The target is a bacterial HPt domain-containing protein: MNALKWDREFAMEQAADDRELLQELLTIFKDSLQADVLLIEQGLEEESPSKVCSAAHSIKGASASLGIMGIKELALIIEEESRAGGLETARLKLPELQSLLHQVQNL

The starting antibody Fv, numbered sequentially along each chain: VH: QVQLVQSGAEVKKPGASVKVSCKAFGYTSTRYAIHWVRQAPGQGLEWVGWIIFYSGKTRYAQKFQGRVTMTRDTSISTAYMELSRLRSDDTAVYYCARAPLLFLGTLDSWGQGTMVTVSS VL: DIQMTQSPSSVSASVGDRVTIACQASQYIRYGVNWYQQRPGKAPQLLIYAADILQSGVPSRFSGSGSGTDFTLTINSLQPEDFATYYCQQANGRPITFGGGTKLEIK

Predicted complex (target, then binder):
Amino acid sequence: MNALKWDREFAMEQAADDRELLQELLTIFKDSLQADVLLIEQGLEEESPSKVCSAAHSIKGASASLGIMGIKELALIIEEESRAGGLETARLKLPELQSLLHQVQNL
Amino acid sequence: QVQLVQSGAEVKKPGASVKVSCKAFGYTSTRYAIHWVRQAPGQGLEWVGWIIFYSGKTRYAQKFQGRVTMTRDTSISTAYMELSRLRSDDTAVYYCARAPLLFLGTLDSWGQGTMVTVSS
Amino acid sequence: DIQMTQSPSSVSASVGDRVTIACQASQYIRYGVNWYQQRPGKAPQLLIYAADILQSGVPSRFSGSGSGTDFTLTINSLQPEDFATYYCQQANGRPITFGGGTKLEIK
Repeated sequence: MNALKWDREFAMEQAADDRELLQELLTIFKDSLQADVLLIEQGLEEESPSKVCSAAHSIKGASASLGIMGIKELALIIEEESRAGGLETARLKLPELQSLLHQVQNL
Repeated sequence: QVQLVQSGAEVKKPGASVKVSCKAFGYTSTRYAIHWVRQAPGQGLEWVGWIIFYSGKTRYAQKFQGRVTMTRDTSISTAYMELSRLRSDDTAVYYCARAPLLFLGTLDSWGQGTMVTVSS
Repeated sequence: DIQMTQSPSSVSASVGDRVTIACQASQYIRYGVNWYQQRPGKAPQLLIYAADILQSGVPSRFSGSGSGTDFTLTINSLQPEDFATYYCQQANGRPITFGGGTKLEIK
């Protein structure tokens, strides 16, 4: 359940080999992820596939930008089903996404 | 919603310098980079460099190292690119483009372009 | 530096056709390929980032795929406004590099 699959070398390249910039990018990512996970929770409560899809899409993009492949992969699965109108994958996978969010806070 | 507006066309002689401006509208944060990309007539896109707007940190393509200076003025939301010792093969449209810091290499908004013509 | 090789350099197609544009990187890159559309006389516009993530506001007939060194932009059911030049761009390397472009023309 700890599979962030973080490509740290890729992330450092995205930060122009600047550790201070990388920390700033991680802060932006943590805030974005927390907000989007909340939107998924709200979309599930409201039974809104479009809200879940939009939030999952955002998570996928942000995680890909920093090479956090475990979150990207999970967001892709949620996005694909919710785009088709389904919410069961998002309900099933939400605990795993919340666990990954918790792990990201320690970065 | 976000818009980048560049300064007008320039005609220069070889050996001169040019300074192009890029003003950002609709931004509430300085957490982005401004890239400069040029396109010679009938040619593809060529990256010149970027500046991180809040810090002023820059990175230039090796080809332009020593001839380009990128600056910004946060009080007027404006970035600048100055290219010196111009030569005829610097004739191009120069675009500014924005990248959010999280997506530093992704140019999600572009200015209209500034034609710089270098002729003797 | 990472060279991006696009093929074909030009393609003629009709409204309604499916078009595929290829982009090959000279080195392995994971997800750092973006696609841009440039209409005649206009600035480029972002279509796809991180190989397969559609930019907000871009029609769903556009899609991207690929990883490693081989990347593809696909346009399903071509529309009149899609006749333009398309550029791939790698975002991982230093410097940032673009492909040579693919001009899509009306048949």

All structures and outcomes here are computed predictions, not laboratory measurements.

## Design 1: heavy-chain Y54N

Heavy-chain Tyr54, in CDR-H2, lies against target Glu24 and hydrogen-bonds to it. The Y54N mutation brings a predicted gain and enters the baseline. Asn54 keeps the hydrogen bond, while heavy-chain Leu101 now meets target Glu24 and light-chain Tyr31 meets target Ser65. The ring seems dispensable, and a smaller polar group may let nearby residues settle closer.

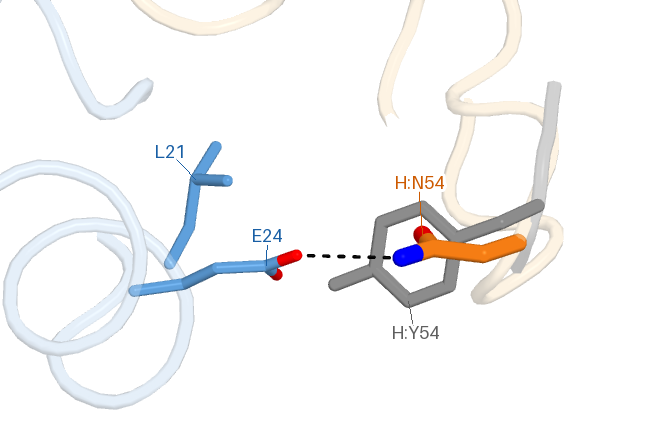
Heavy-chain Y54N, with the old side chain gray, the new one orange, and target Leu21 and Glu24 blue. Throughout, dashed lines are the polar contacts of just the one model drawn; the text goes by what most predictions agree on, which may be fewer bonds.

## Design 2: light-chain A91S

A91S adds a hydroxyl to a CDR-L3 alanine that only grazes target Gln14. Computed binding holds steady, so the baseline keeps alanine. The serine's backbone hydrogen-bonds to Gln14, and light-chain Tyr31 trades target Ser65 for Met69. The new bond may simply replace one with water.

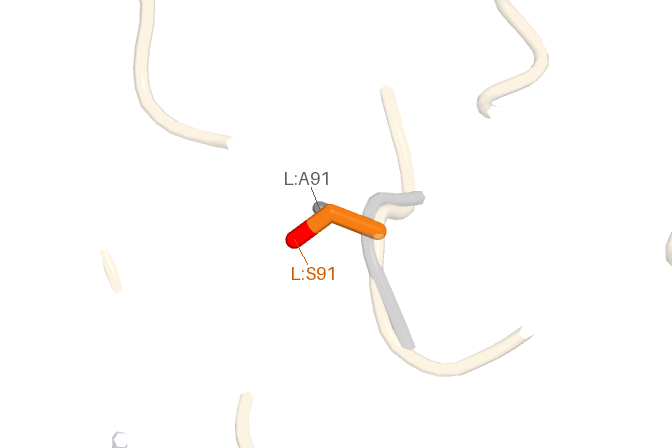
Light-chain A91S, with no target residue near enough to show.

## Design 3: light-chain P95S

Light-chain Pro95, in CDR-L3, has no lasting contact with the target. With P95S, computed binding goes up, and the mutation is carried forward. Ser95 makes no lasting contact either, but other light-chain residues shift. Arg94 settles against target Glu13 and Asp17, Arg30 gains a salt bridge to target Glu9 while easing off Asp7, and Ile53 leaves target His57. Removing proline's backbone constraint may help the arginines reach this acidic patch.

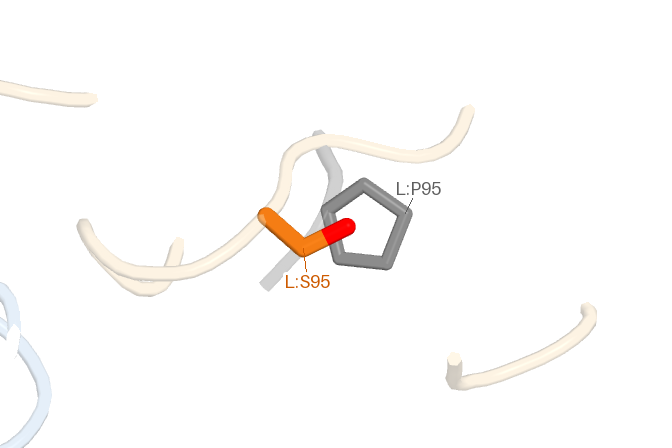
Light-chain P95S, with no target residue within drawing range.

## Design 4: light-chain N92T

N92T puts a branched threonine in CDR-L3, where asparagine rests on target Glu13. The prediction is essentially unchanged, and the baseline stands. Threonine only brushes target Glu13 and Gln14, suggesting that the asparagine's contact contributes little.

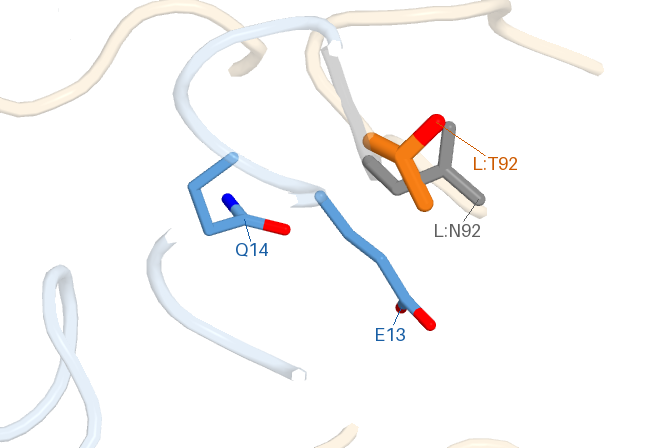
Light-chain N92T beside target Glu13 and Gln14.

## Design 5: heavy-chain N54K

Heavy-chain Asn54 hydrogen-bonds to target Glu24, and N54K offers that acid a positive charge. Predicted binding stays level, so asparagine remains. Lysine finds no stable partner, while light-chain Arg30 regains its contact with target Asp7. The hydrogen bond is apparently not essential.

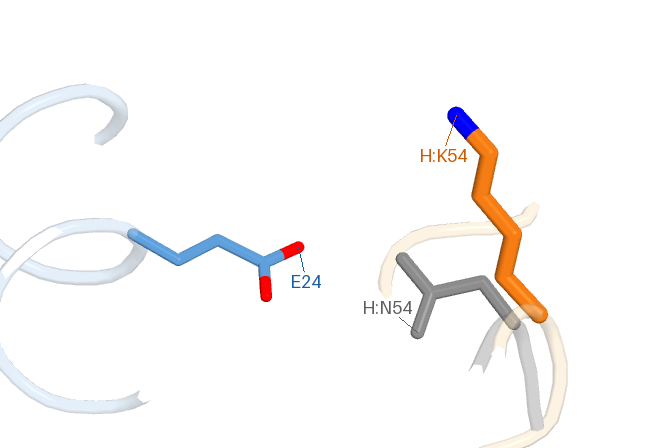
Heavy-chain N54K beside target Glu24.

## Design 6: heavy-chain F103K

In CDR-H3, Phe103 covers Gly61, Ala62 and Ser65 on a target helix. F103K produces a predicted loss and is set aside. Lysine retains only the Ser65 contact, and heavy-chain Leu101 pulls away from target Leu21, Glu24 and Leu25. The small helix residues probably form a shallow surface that suits a flat ring better than a flexible, charged chain.

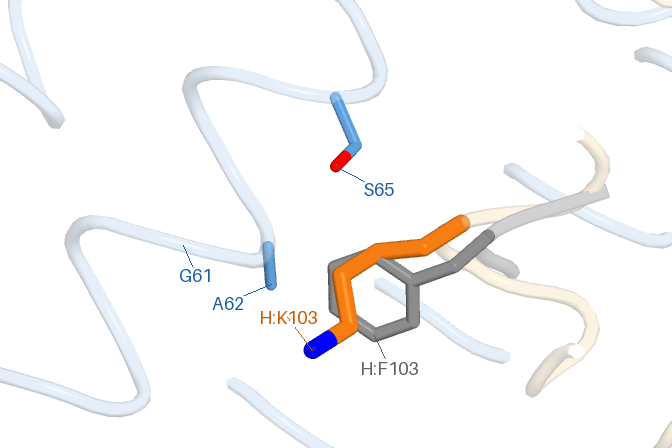
Heavy-chain F103K with target Gly61, Ala62 and Ser65.

## Design 7: light-chain G32A

G32A adds a methyl group in CDR-L1, where glycine makes no persistent target contact. The result is a predicted gain, and alanine joins the baseline. It sits against target Phe10, and neighboring light-chain Tyr31 gains a hydrogen bond to the backbone of target Ala64. The methyl likely fills a small hydrophobic gap and may also steady the loop.

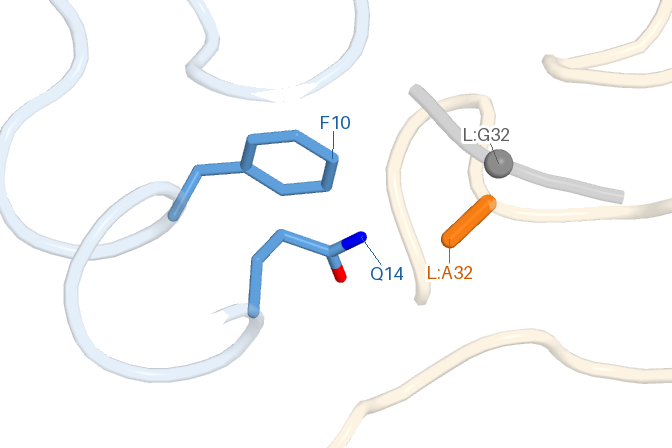
Light-chain G32A near target Phe10 and Gln14.

## Design 8: light-chain N92H

In the current baseline, light-chain Asn92 only skims target Glu13 and Gln14. N92H makes little difference to computed binding and is not kept. Histidine touches the same pair just as lightly, and light-chain Arg94 loses its salt bridge to Glu13. As with threonine, the position looks peripheral.

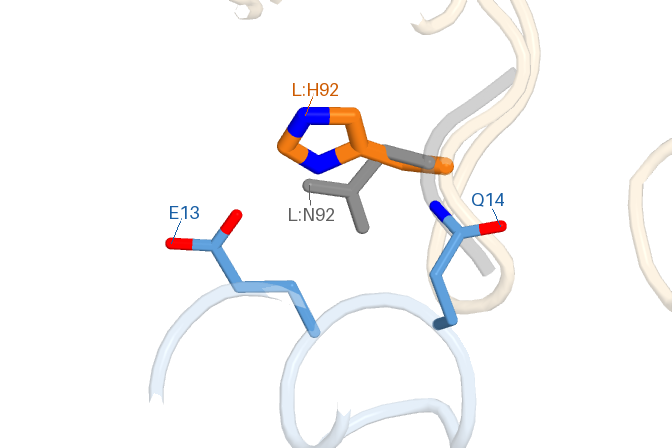
Light-chain N92H next to target Glu13 and Gln14.

## Design 9: light-chain R30K

Light-chain Arg30, in CDR-L1, forms salt bridges with target Asp7, Glu9 and Glu13 and leans on Phe10. R30K leaves predicted binding about where it was, and arginine stays. Lysine keeps the Asp7 bridge and the Phe10 contact, while light-chain Asn92 closes on target Glu13. A positive charge here may matter more than each individual bridge.

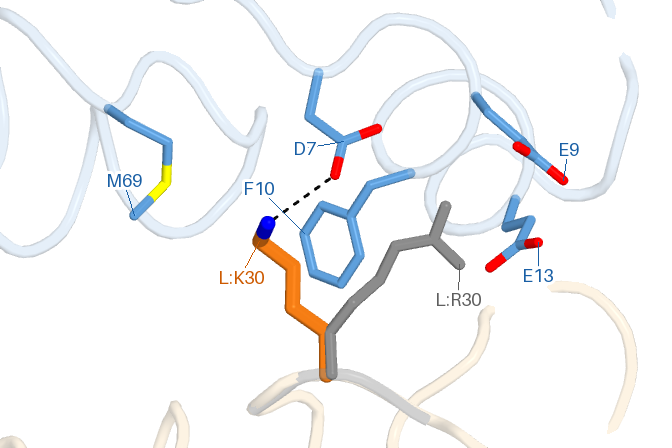
Light-chain R30K among target Asp7, Glu9, Phe10 and Glu13.

## Design 10: light-chain I53W

I53W places a large ring in CDR-L2, where isoleucine touches target Lys60. Computed binding goes down, and the mutation is dropped. Tryptophan spans target Lys60, Gly61 and Ala64, and light-chain Asn92 meets target Glu13, but heavy-chain Leu101 loses target Leu21, Glu24 and Leu25. The bulk may shift the antibody, adding local contact at the expense of CDR-H3 packing.

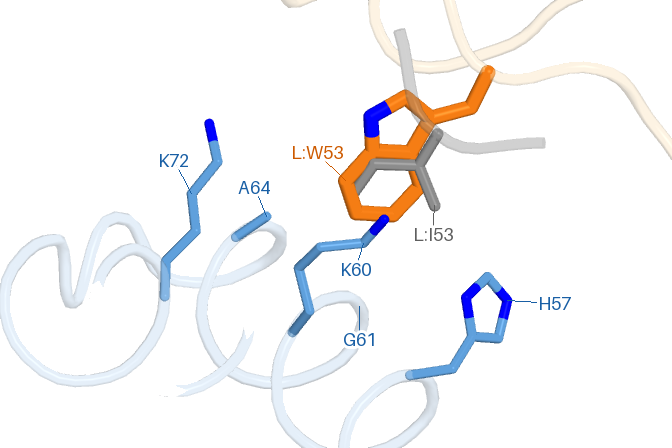
Light-chain I53W with target His57, Lys60, Gly61 and Ala64.

## Design 11: heavy-chain R59L

Heavy-chain Arg59, in CDR-H2, hydrogen-bonds to the backbone of target Ala16. R59L is roughly neutral in the prediction, leaving the baseline as it is. Leucine does not stay in touch with the target, and heavy-chain Lys57 loses its salt bridge to target Glu20. Both polar links seem expendable, perhaps because water can replace them.

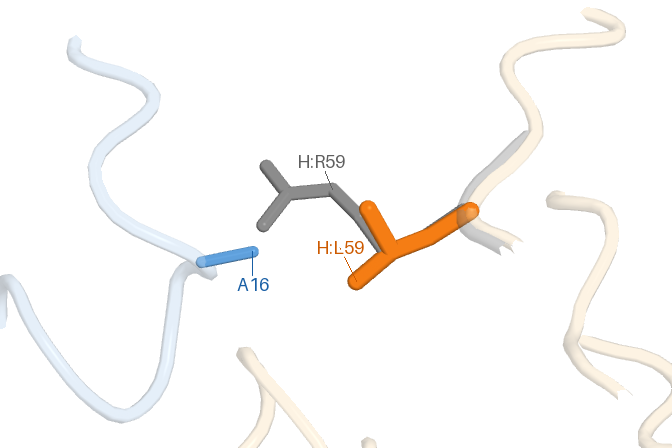
Heavy-chain R59L near target Ala16.

## Design 12: light-chain A32H

A32H swaps the methyl resting on target Phe10 for a polar ring. A predicted loss follows, so the baseline retains alanine. Histidine still meets Phe10, reaches target Gln14 and hydrogen-bonds to Glu13, but light-chain Arg94 no longer lies against that glutamate. Since alanine outranks both glycine and histidine, the space probably suits something small and nonpolar.

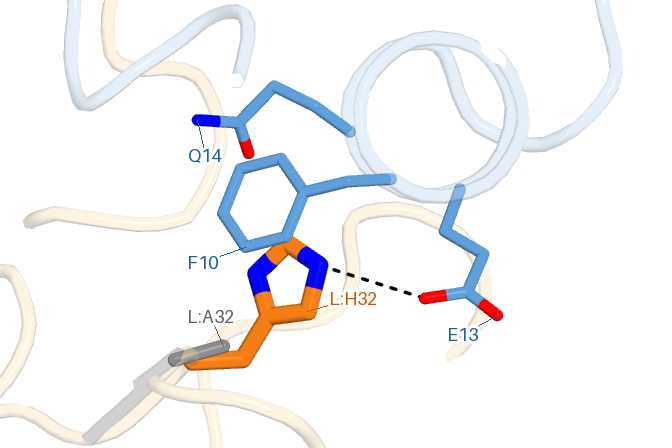
Light-chain A32H with target Phe10, Glu13 and Gln14.

## Design 13: heavy-chain N54H

N54H replaces the CDR-H2 asparagine that hydrogen-bonds to target Glu24. Computed binding hardly moves, and asparagine is kept. Histidine preserves the bond, while light-chain Arg94 loses its salt bridge to target Glu13. With asparagine, lysine and histidine ranking alike, the earlier predicted gain may owe most to removing tyrosine.

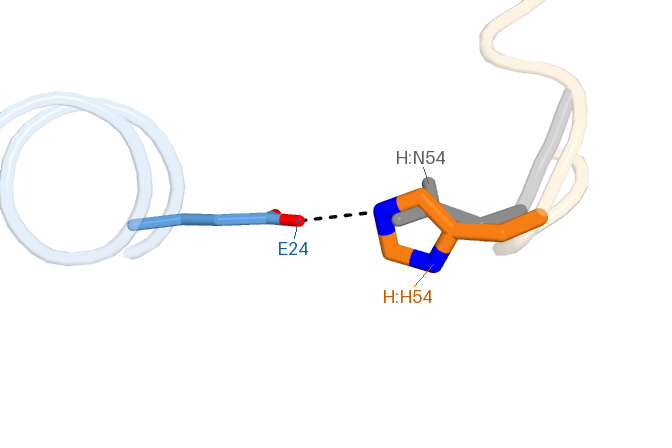
Heavy-chain N54H beside target Glu24.

## Design 14: light-chain G93L

Light-chain Gly93, in CDR-L3, makes glancing contact with target Glu13, Gln14 and Ala16. G93L causes a large predicted loss and is discarded. Leucine presses on Ala16, whose backbone loses its hydrogen bond from heavy-chain Arg59. Target Leu21 parts from heavy-chain Ile52 and Leu101 and meets heavy-chain Leu104 instead. Because R59L gives up the same bond at little predicted cost, the likelier cause is disturbed packing around Leu21, or a loop shape that needs glycine.

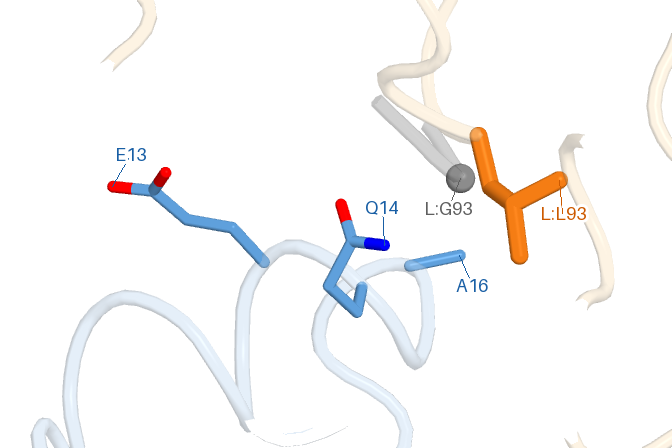
Light-chain G93L with target Glu13, Gln14 and Ala16.

## Design 15: heavy-chain F103E

F103E substitutes an acid for the CDR-H3 ring lying over target Gly61, Ala62 and Ser65. Computed binding goes down, and phenylalanine stays. Like lysine, glutamate keeps only the Ser65 contact, this time with no losses elsewhere. That both charges fare worse points to the ring's nonpolar coverage as the useful feature.

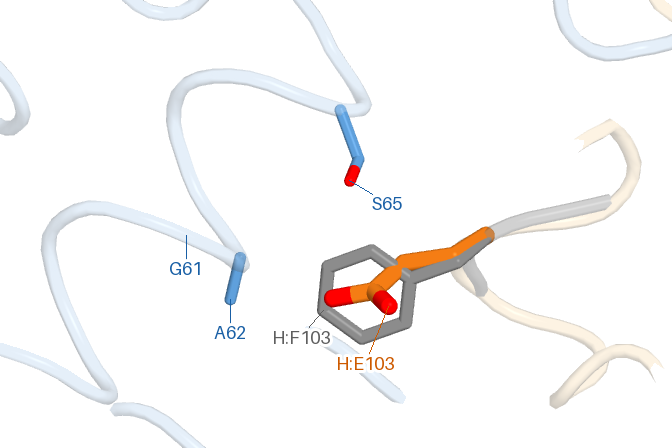
Heavy-chain F103E with target Gly61, Ala62 and Ser65.

## What the predictions favor

Design 7 is the best overall. It combines heavy-chain Y54N with light-chain P95S and G32A for a large predicted gain over the start, and its interface is modelled with confidence.

Its sequence: VH: QVQLVQSGAEVKKPGASVKVSCKAFGYTSTRYAIHWVRQAPGQGLEWVGWIIFNSGKTRYAQKFQGRVTMTRDTSISTAYMELSRLRSDDTAVYYCARAPLLFLGTLDSWGQGTMVTVSS VL: DIQMTQSPSSVSASVGDRVTIACQASQYIRYAVNWYQQRPGKAPQLLIYAADILQSGVPSRFSGSGSGTDFTLTINSLQPEDFATYYCQQANGRSITFGGGTKLEIK

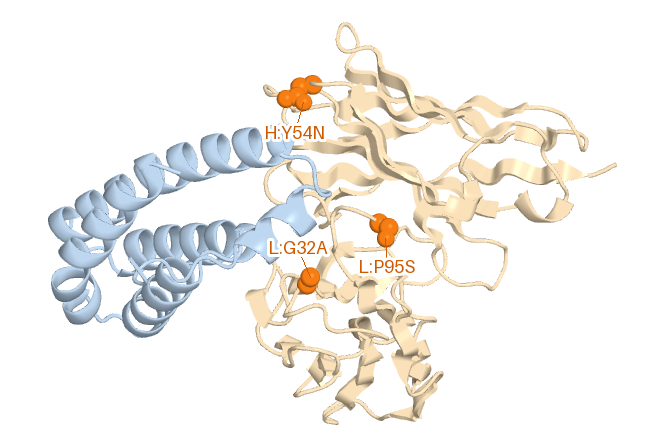
The final complex, with the target pale blue, the antibody pale orange and the mutated side chains as orange spheres.

The predictions favor a hydrophobic CDR-H3 set against the target's helices. Heavy-chain Leu101 covers target Leu21, Glu24, Leu25 and Ile28. Heavy-chain Leu102 nestles among target Leu25, Ile28, Phe29, Ala62 and Leu66, its backbone hydrogen-bonding to Ser65. Neither leucine is mutated here, so their importance is inferred from contacts. Beside them, heavy-chain position 103 prefers phenylalanine to either charge.

In the light chain, the favored residues are small: alanine at 32 against target Phe10, glycine at 93, and serine over proline at 95. Light-chain Arg30 and Arg94 and heavy-chain Lys57 complement the target's acids from Asp7 to Glu20, although individual salt bridges appear expendable. Light-chain positions 91 and 92 and heavy-chain position 59 tolerate the mutations tried, and heavy-chain position 54 prefers asparagine, lysine or histidine to tyrosine.

The predictions argue against charge at heavy-chain position 103 and against added bulk at light-chain positions 32, 53 and especially 93, where larger side chains make new contacts but displace others.